Editing a minibinder against a GAF domain-containing protein

The target is a GAF domain-containing protein from the Alteromonas/Salinimonas group.

Target sequence: MLLTESTVDPFTTLTLALSRNTLSNNDKHVAICRCVKSVIPNASRVSLWKFNQDRTALDCLILQDDTDVIIPDNVVLNATSFPDYFEAILQNQWVVASDARNHAVTQCFNELYFEPNQIYSLLDYIFQDFFKAVGVICCEATGQPVEWTNQDIAALKRIAGITSMFFKE

Starting minibinder: MKILFEIVVRRRDENGREEEYQLPHYLDLDDPRARRQLDALERIFRAVARRSRRRYPDLDVRLRRREV

Modelled complex:
């Protein structure tokens, strides 16, 4: 094959997809997750979460692993169960936890979330409407930990920025 | 010709805190599809800027293009 499909910039592809009025919200969520997996190959699991009005809970909108796209029914993370995480993500806009099970911010997830899902690493970034958090893009590694690179972090920040332009509550 | 096309969207709150979206997009203009994509991106960013300024009148939006 002399022409390669890989020359298209995935961030441009995402921006164009999210701007289309004909995409359903689920299709937009898939486009975001697909972009993340294409530019952060160590992310074996990608999900989108939405904050409630007072930012005390996150509701899962979509989850994509290597093979499946799942629209979960009533999967909610409450700040009362995970206070260090909610404090950090709302204060800092991101959490980088390559060793997530021993990380001070994310180890609260061990029993109820990481262990049942075999999660070892977490890289999260909020998307927002100028000073108001709207949701979180969550990258996770399953099976064994990975080291999140500066390129991974920068890529997720860019995707969160694009998402922030188009994602409406 | 390979270019970087970006939008920078910046807003300052009443406490002087600043939030920005800096969103670079890379395009290879030797591909005719990329030329159409650039035209679409410019329209999209101008529409986003217009709608955002209605909600946030102090919004600072800049579009930049440079060769890379």
């Amino acid at each position: 094959m002399l022409l390669t499909e890989s020359t298209v910039d995935p961030f441009t592809t995402l921006t164009l997809a999210l701007s289309r009025n004909t995409l359903s919200n689920n299709d937009k969520h898939v486009a975001i997750c697909r972009c993340v997996k294409s530019v952060i190959p160590n992310a074996s699991r990608v999900s989108l979460w939405k904050f409630n009005q007072d930012r005390t809970a996150l509701d899962c909108l979509i989850l994509q692993d290597d093979t499946d796209v799942i629209i979960p029914d009533n999967v909610v993370l409450n700040a009362t169960s995970f206070p260090d995480y909610f404090e950090a993500i709302l204060q800092n806009q991101w959490v980088v936890a390559s060793d997530a099970r021993n990380h001070a911010v994310t180890q609260c997830f061990n029993e109820l979330y990481f262990e049942p899902n075999q999660i070892y690493s977490l890289l999260d970034y909020i998307f927002q409407d100028f000073f108001k958090a709207v949701g979180v893009i969550c990258c996770e590694a399953t099976g064994q930990p990975v080291e999140w690179t500066n390129q991974d972090i920068a890529a997720l920040k860019r995707i969160a920025g694009i998402t922030s332009m188009f994602f409406k509550e | 010709m390979k270019i970087l096309f970006e939008i920078v969207v910046r807003r300052r709150d009443e406490n002087g805190r600043e939030e920005e979206y800096q969103l670079p997009h890379y395009l290879d203009l030797d591909d005719p599809r990329a030329r159409r994509q650039l035209d679409a991106l410019e329209r999209i960013f101008r529409a986003v800027a217009r709608r955002s300024r209605r909600r946030y009148p102090d919004l600072d939006v800049r579009l930049r293009r440079r060769e890379v």

The structures here are computer models, and every effect on binding is predicted from them rather than measured.

1. The first mutant makes the edit Q37->I in the starting design, our initial parent. Binder residue Q37, in the helix, rests against target T12 and L16. In summary, Q37->I is a predicted setback. Isoleucine only grazes target V8, T12 and L16, and the binder's Y26 loses its backbone hydrogen bond to target D9. The shorter, branched side chain probably reaches this surface poorly.

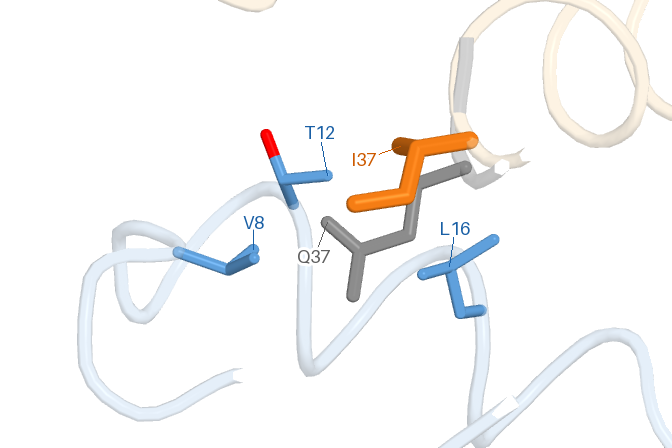
Q37->I beside target V8, T12 and L16, with the old side chain gray, the new one orange and target residues blue. In every panel, a dashed line is a polar contact in that particular model; the description keeps to bonds found in a majority of the models.

2. P24->W changes a second-strand proline that touches target R158 and hydrogen-bonds to it through the backbone. We note that predicted binding stays about level, so the parent is kept. Tryptophan makes the same two contacts, suggesting that its extra bulk adds little to a backbone interaction.

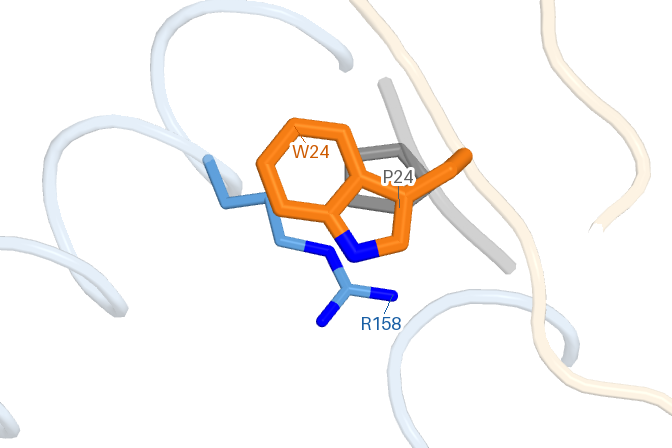
P24->W beside target R158.

3. Next comes I44->H/R55->N/Y56->M. In the binder's helix, I44 touches target L16, S19 and F166, and R55 forms a salt bridge with target D129; the adjoining loop's Y56 hydrogen-bonds to target D129 and touches F130. Looking at these edits, the predicted verdict is strongly unfavorable. The mutant cannot be placed reliably on the target, so contacts cannot tell us which edit matters.

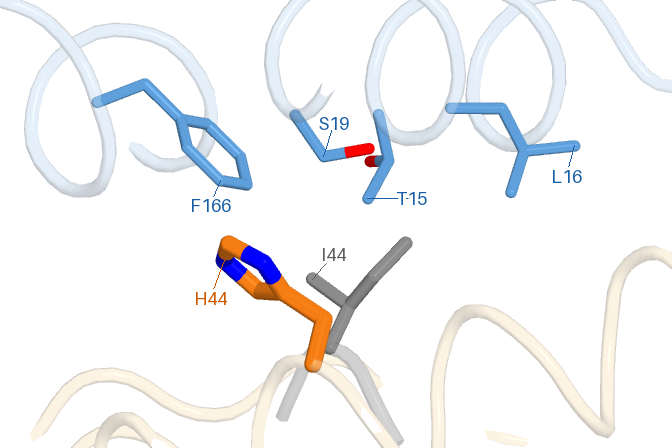
I44->H laid onto the parent's pose, with target T15, L16, S19 and F166.

4. In E18->G/L27->F/F45->L, the second-strand residues E18 and L27 only brush target F131 and T12, respectively, while helix residue F45 lies against target T15 and M165. This mutant is predicted to bind more weakly than the parent. F27 settles against target T12, but L45 keeps only target M165. Losing the ring at 45 may contribute, as may a flexible glycine in a strand.

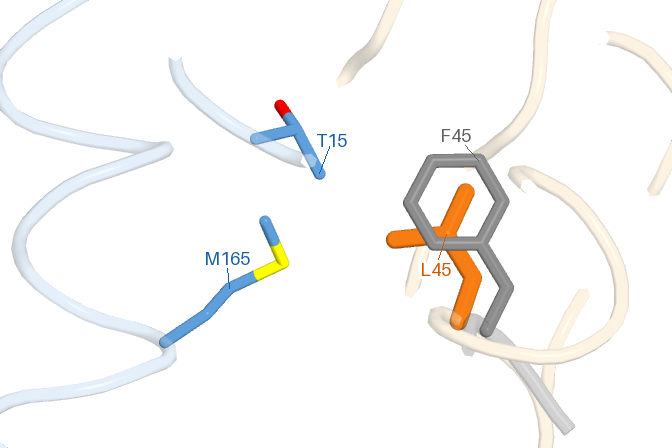
F45->L beside target T15 and M165.

5. L41->E replaces a helix leucine nestled against target T12, T15 and L16. The computed result is a setback. Glutamate hydrogen-bonds to target T12 and still touches T15, but leaves L16, and the binder shifts. Putting a charge into this closely packed patch probably costs more than the bond returns.

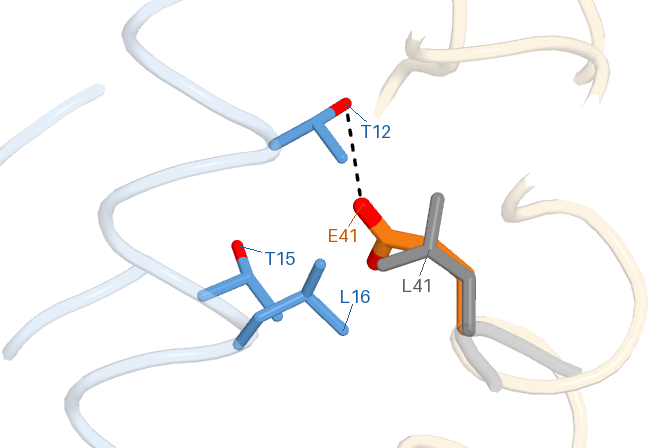
L41->E among target T12, T15 and L16.

6. H25->V alters a second-strand histidine that touches target F11 and T12 and hydrogen-bonds to T15. Here predicted binding goes down. The binder shifts, and valine meets target M165 instead. Its short side chain cannot hydrogen-bond, which likely removes an anchor.

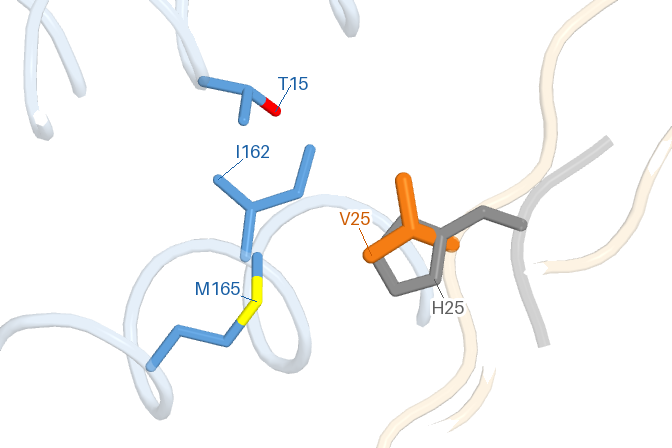
H25->V with target T15, I162 and M165, the parent laid onto the new pose.

7. H25->Y replaces the same histidine, with its contacts to target F11, T12 and T15. The predicted binding verdict is favorable, and this mutant becomes the parent. Tyrosine keeps the hydrogen bond to target T15 and lies against both T12 and T15. A ring with a polar tip seems well suited to threonines, which offer both a methyl and a hydroxyl.

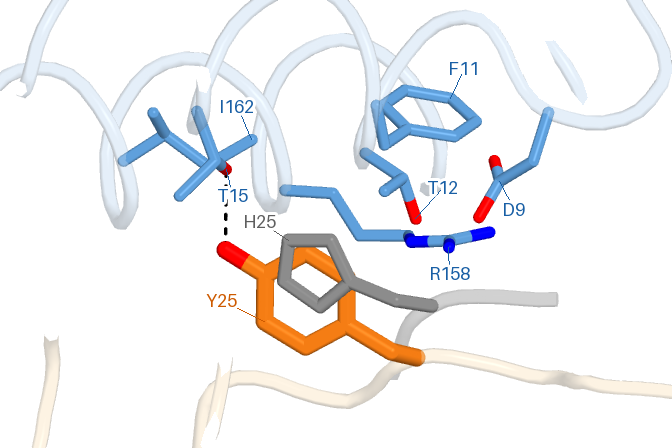
H25->Y among target D9, F11, T12, T15, R158 and I162.

8. Consider V9->I/Y26->L/L59->A. The binder's first-strand V9 and loop residue L59 both touch target F130 and F131, while its second-strand Y26 touches target R158. This mutant is expected to be a weaker binder than the parent. I9 retains only target F130, and L26 and A59 make no lasting contact. Thinner cover over the two target rings is one plausible cause.

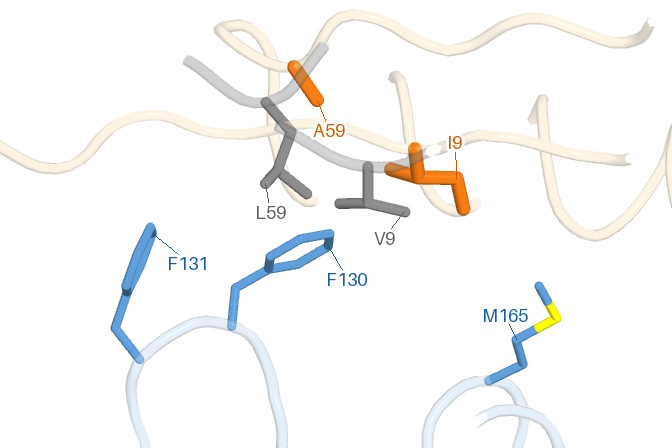
V9->I/L59->A with target F130, F131 and M165.

9. Y25->D/F45->Y/R64->F changes the tyrosine on target T12 and T15, the phenylalanine on target T15, M165 and F166, and a third-strand arginine with no regular target partner. Taken together, the edits are a predicted setback. D25 trades the threonines for a salt bridge with target R158, Y45 touches only target M165, and F64 stays unengaged. The charge pair apparently cannot repay the lost packing.

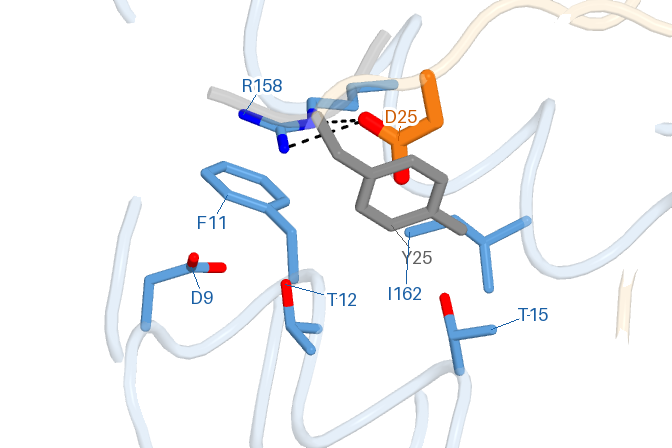
Y25->D with target residues including T12, T15 and R158.

10. Y25->Q/F45->Q/R55->Y replaces the same two rings that meet at target T15, plus the arginine paired with target D129. Modelled binding goes down sharply. The binder shifts; Q25 hydrogen-bonds to target T15 and touches M165, but Q45 and Y55 find no stable partner. That hydrogen bond seems insufficient without the surrounding contacts.

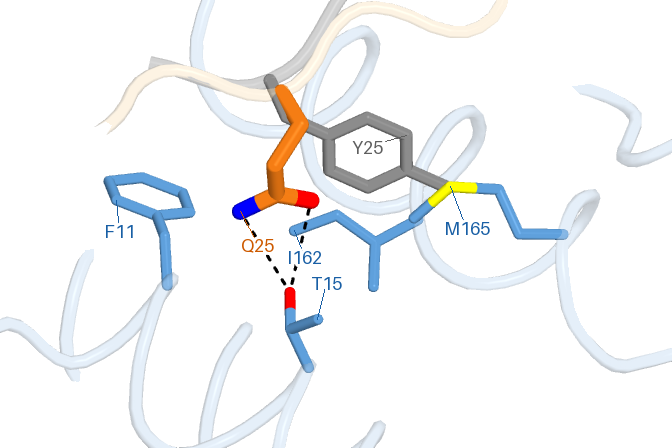
Y25->Q with target F11, T15, I162 and M165, the parent laid onto the new pose.

11. In P24->F/Y25->D/L59->A, the proline contacts target R158, the tyrosine target T12 and T15, and the leucine target F130 and F131. Looking at this trio, the computed verdict is strongly unfavorable. D25 bonds with target T15 and R158 and touches I162, but F24 and A59 disengage. Losing packing at several sites probably outweighs these polar contacts.

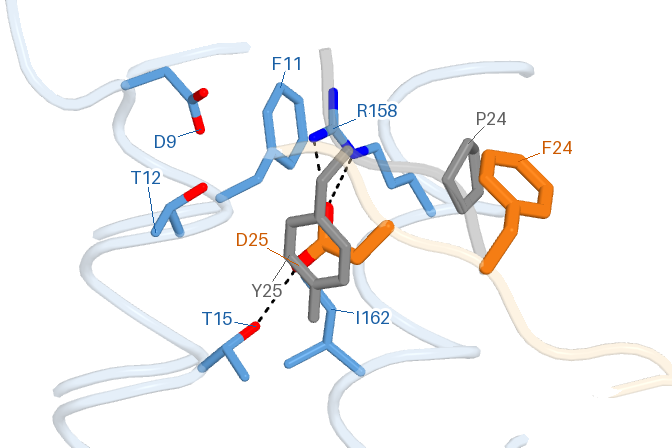
P24->F/Y25->D with target residues including T15, R158 and I162.

12. Y56->M, now alone, replaces the loop tyrosine that lies against target D129 and F130 and hydrogen-bonds to D129. The Y56->M mutant is predicted to bind less well than the parent. Methionine keeps target F130 but loses D129, which suggests that the tyrosine's hydroxyl matters alongside its hydrophobic surface.

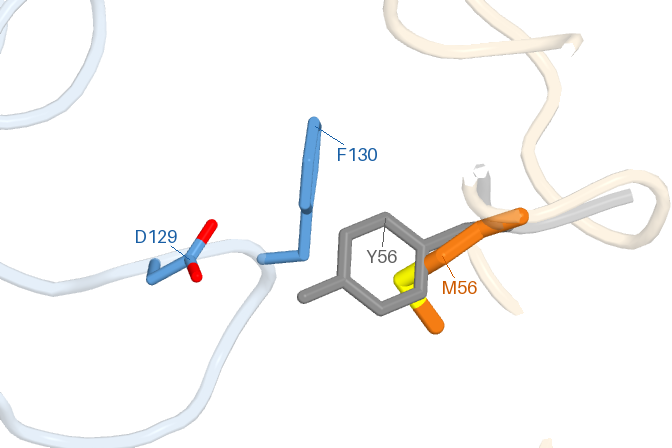
Y56->M beside target D129 and F130.

13. Y25->W enlarges the ring that touches target T12 and T15 and hydrogen-bonds to T15. In summary, the prediction is a setback. Tryptophan hydrogen-bonds to target T12 and touches I162, leaving T15. Aromatic character alone seems inadequate here; tyrosine's shape and hydroxyl position probably count.

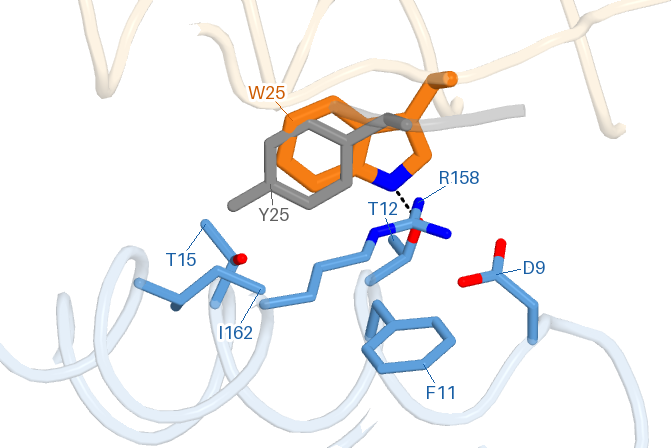
Y25->W with target residues including T12, T15 and I162.

14. Now take I44->A/S52->H/L63->F. In the binder's helix, I44 touches target S19 and F166 and S52 touches target F130; its third-strand L63 has no lasting target contact. Predicted binding goes up, and all three edits pass into the parent. A44 still touches target F166, while H52 keeps target F130 and adds a hydrogen bond to the backbone of target M165. F63 remains off the interface. The added bond is a plausible reason, though no edit is tested alone.

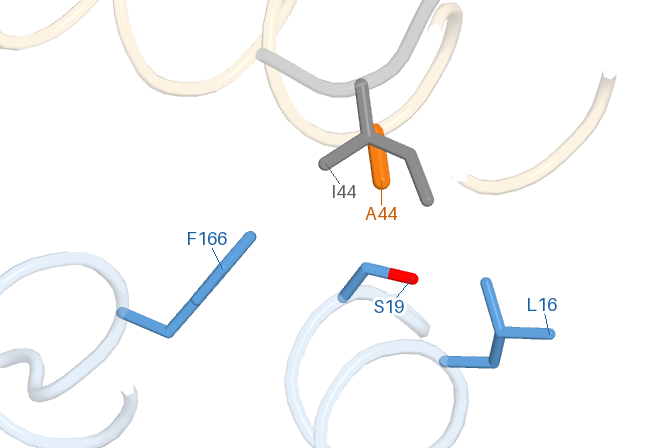
I44->A beside target L16, S19 and F166.

15. F45->Y adds a hydroxyl to the ring lying against target T15, M165 and F166. The predicted binding verdict is neutral, and the parent keeps F45. Tyrosine touches the same three residues, so the ring appears to do the work.

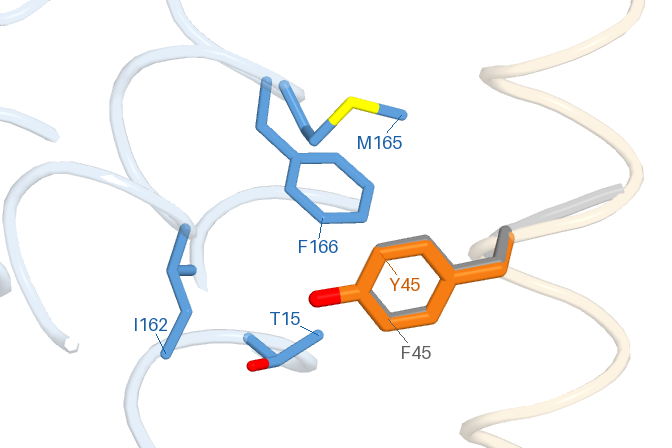
F45->Y among target T15, I162, M165 and F166.

16. E19->H/L23->F/Q37->N spans the second strand and the helix. E19 hydrogen-bonds to target Q128 and the backbone of target F131, L23 touches target G161 and I162, and Q37 touches target T12. This mutant is predicted to bind more strongly than the parent, and replaces it. H19 hydrogen-bonds to target Q128 and the F130 backbone while lying against both F130 and F131. F23 adds target M165 to the leucine's contacts, and N37 keeps target T12. The two new rings may fill the interface better, but their contributions cannot be separated.

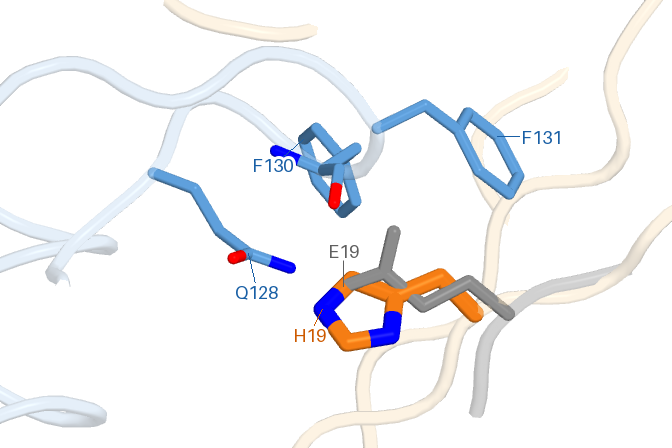
E19->H beside target Q128, F130 and F131.

17. F45->A removes the ring now touching target T15 and F166. This edit comes out as a predicted setback. Alanine only skims target F166, and the binder's H19 loses its hydrogen bond to target Q128. A methyl group likely leaves a gap that neighboring residues cannot fully close.

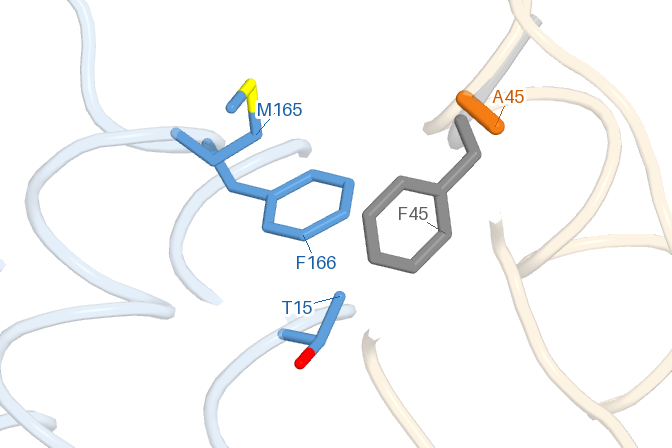
F45->A beside target T15, M165 and F166.

18. R55->N, by itself, replaces the helix arginine that forms a salt bridge with target D129. Expected binding stays roughly where it was, so the parent keeps R55. Asparagine has no regular target partner. The bridge apparently contributes little, as is common when water competes for charged groups.

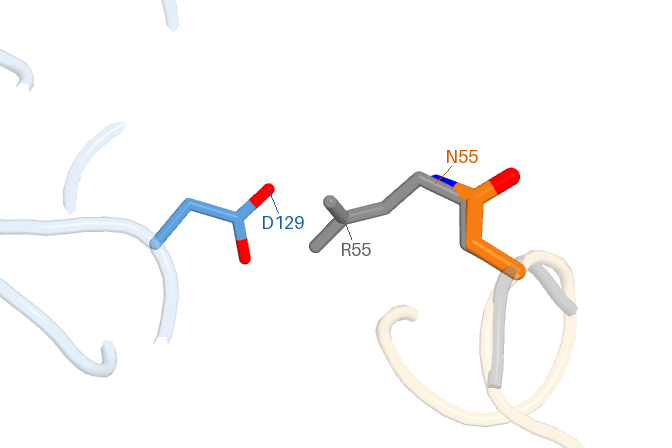
R55->N beside target D129.

19. In R12->M/Y25->K/F45->G, the binder's first-strand R12 grazes target F131, its Y25 touches target F11 and T12 and hydrogen-bonds to T15, and its F45 touches target T15 and F166. Looking at these edits, the predicted verdict is strongly unfavorable. No dependable bound arrangement emerges, so there are no new contacts to interpret. Losing both rings is a likely cause, and glycine may also loosen the helix.

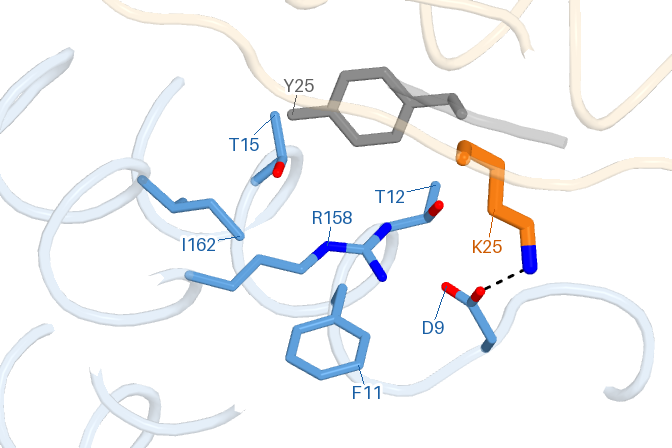
Y25->K with target residues including F11, T12 and T15.

The best design overall is mutant 16, which carries E19->H/L23->F/H25->Y/Q37->N/I44->A/S52->H/L63->F. It is predicted to bind far better than the starting design, and its interface is modelled with confidence.

Final sequence: MKILFEIVVRRRDENGREHEYQFPYYLDLDDPRARRNLDALERAFRAVARRHRRRYPDLDVRFRRREV

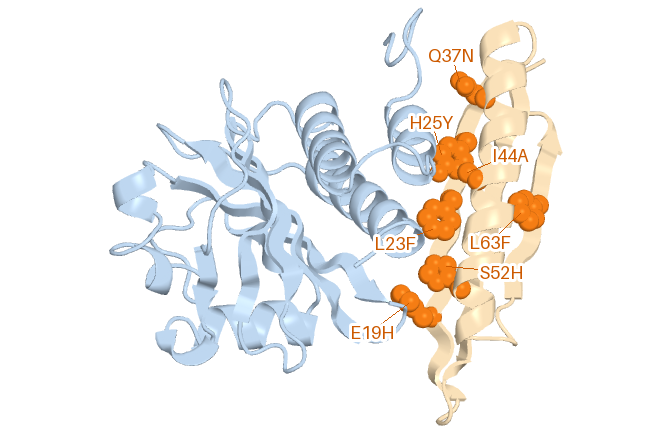
The whole final complex, with the target pale blue, the binder pale orange and side chains that differ from the start as orange spheres.

What does this target want from a binder? Along the target helix bearing T12, T15 and L16, the predictions favor tyrosine at binder position 25 and leucine at 41. Position 45 is best filled by a ring, phenylalanine or tyrosine, spanning target T15 and F166.

Around the target's Q128 to F131 stretch, they favor side chains that combine packing with hydrogen bonding: the binder's Y56 and, with less certainty, H19 and H52. Those histidines, like the binder's F23 against target G161, I162 and M165, are supported only by grouped edits. The same caution applies to keeping the binder's V9 and L59 against target F130.

The predictions argue against glutamate at binder position 41, isoleucine at 37, valine or tryptophan at 25, alanine at 45 and methionine at 56. Both mutants that strip the rings from 25 and 45 together fare especially badly. Extra bulk at 24 and the salt bridge at 55 make little predicted difference.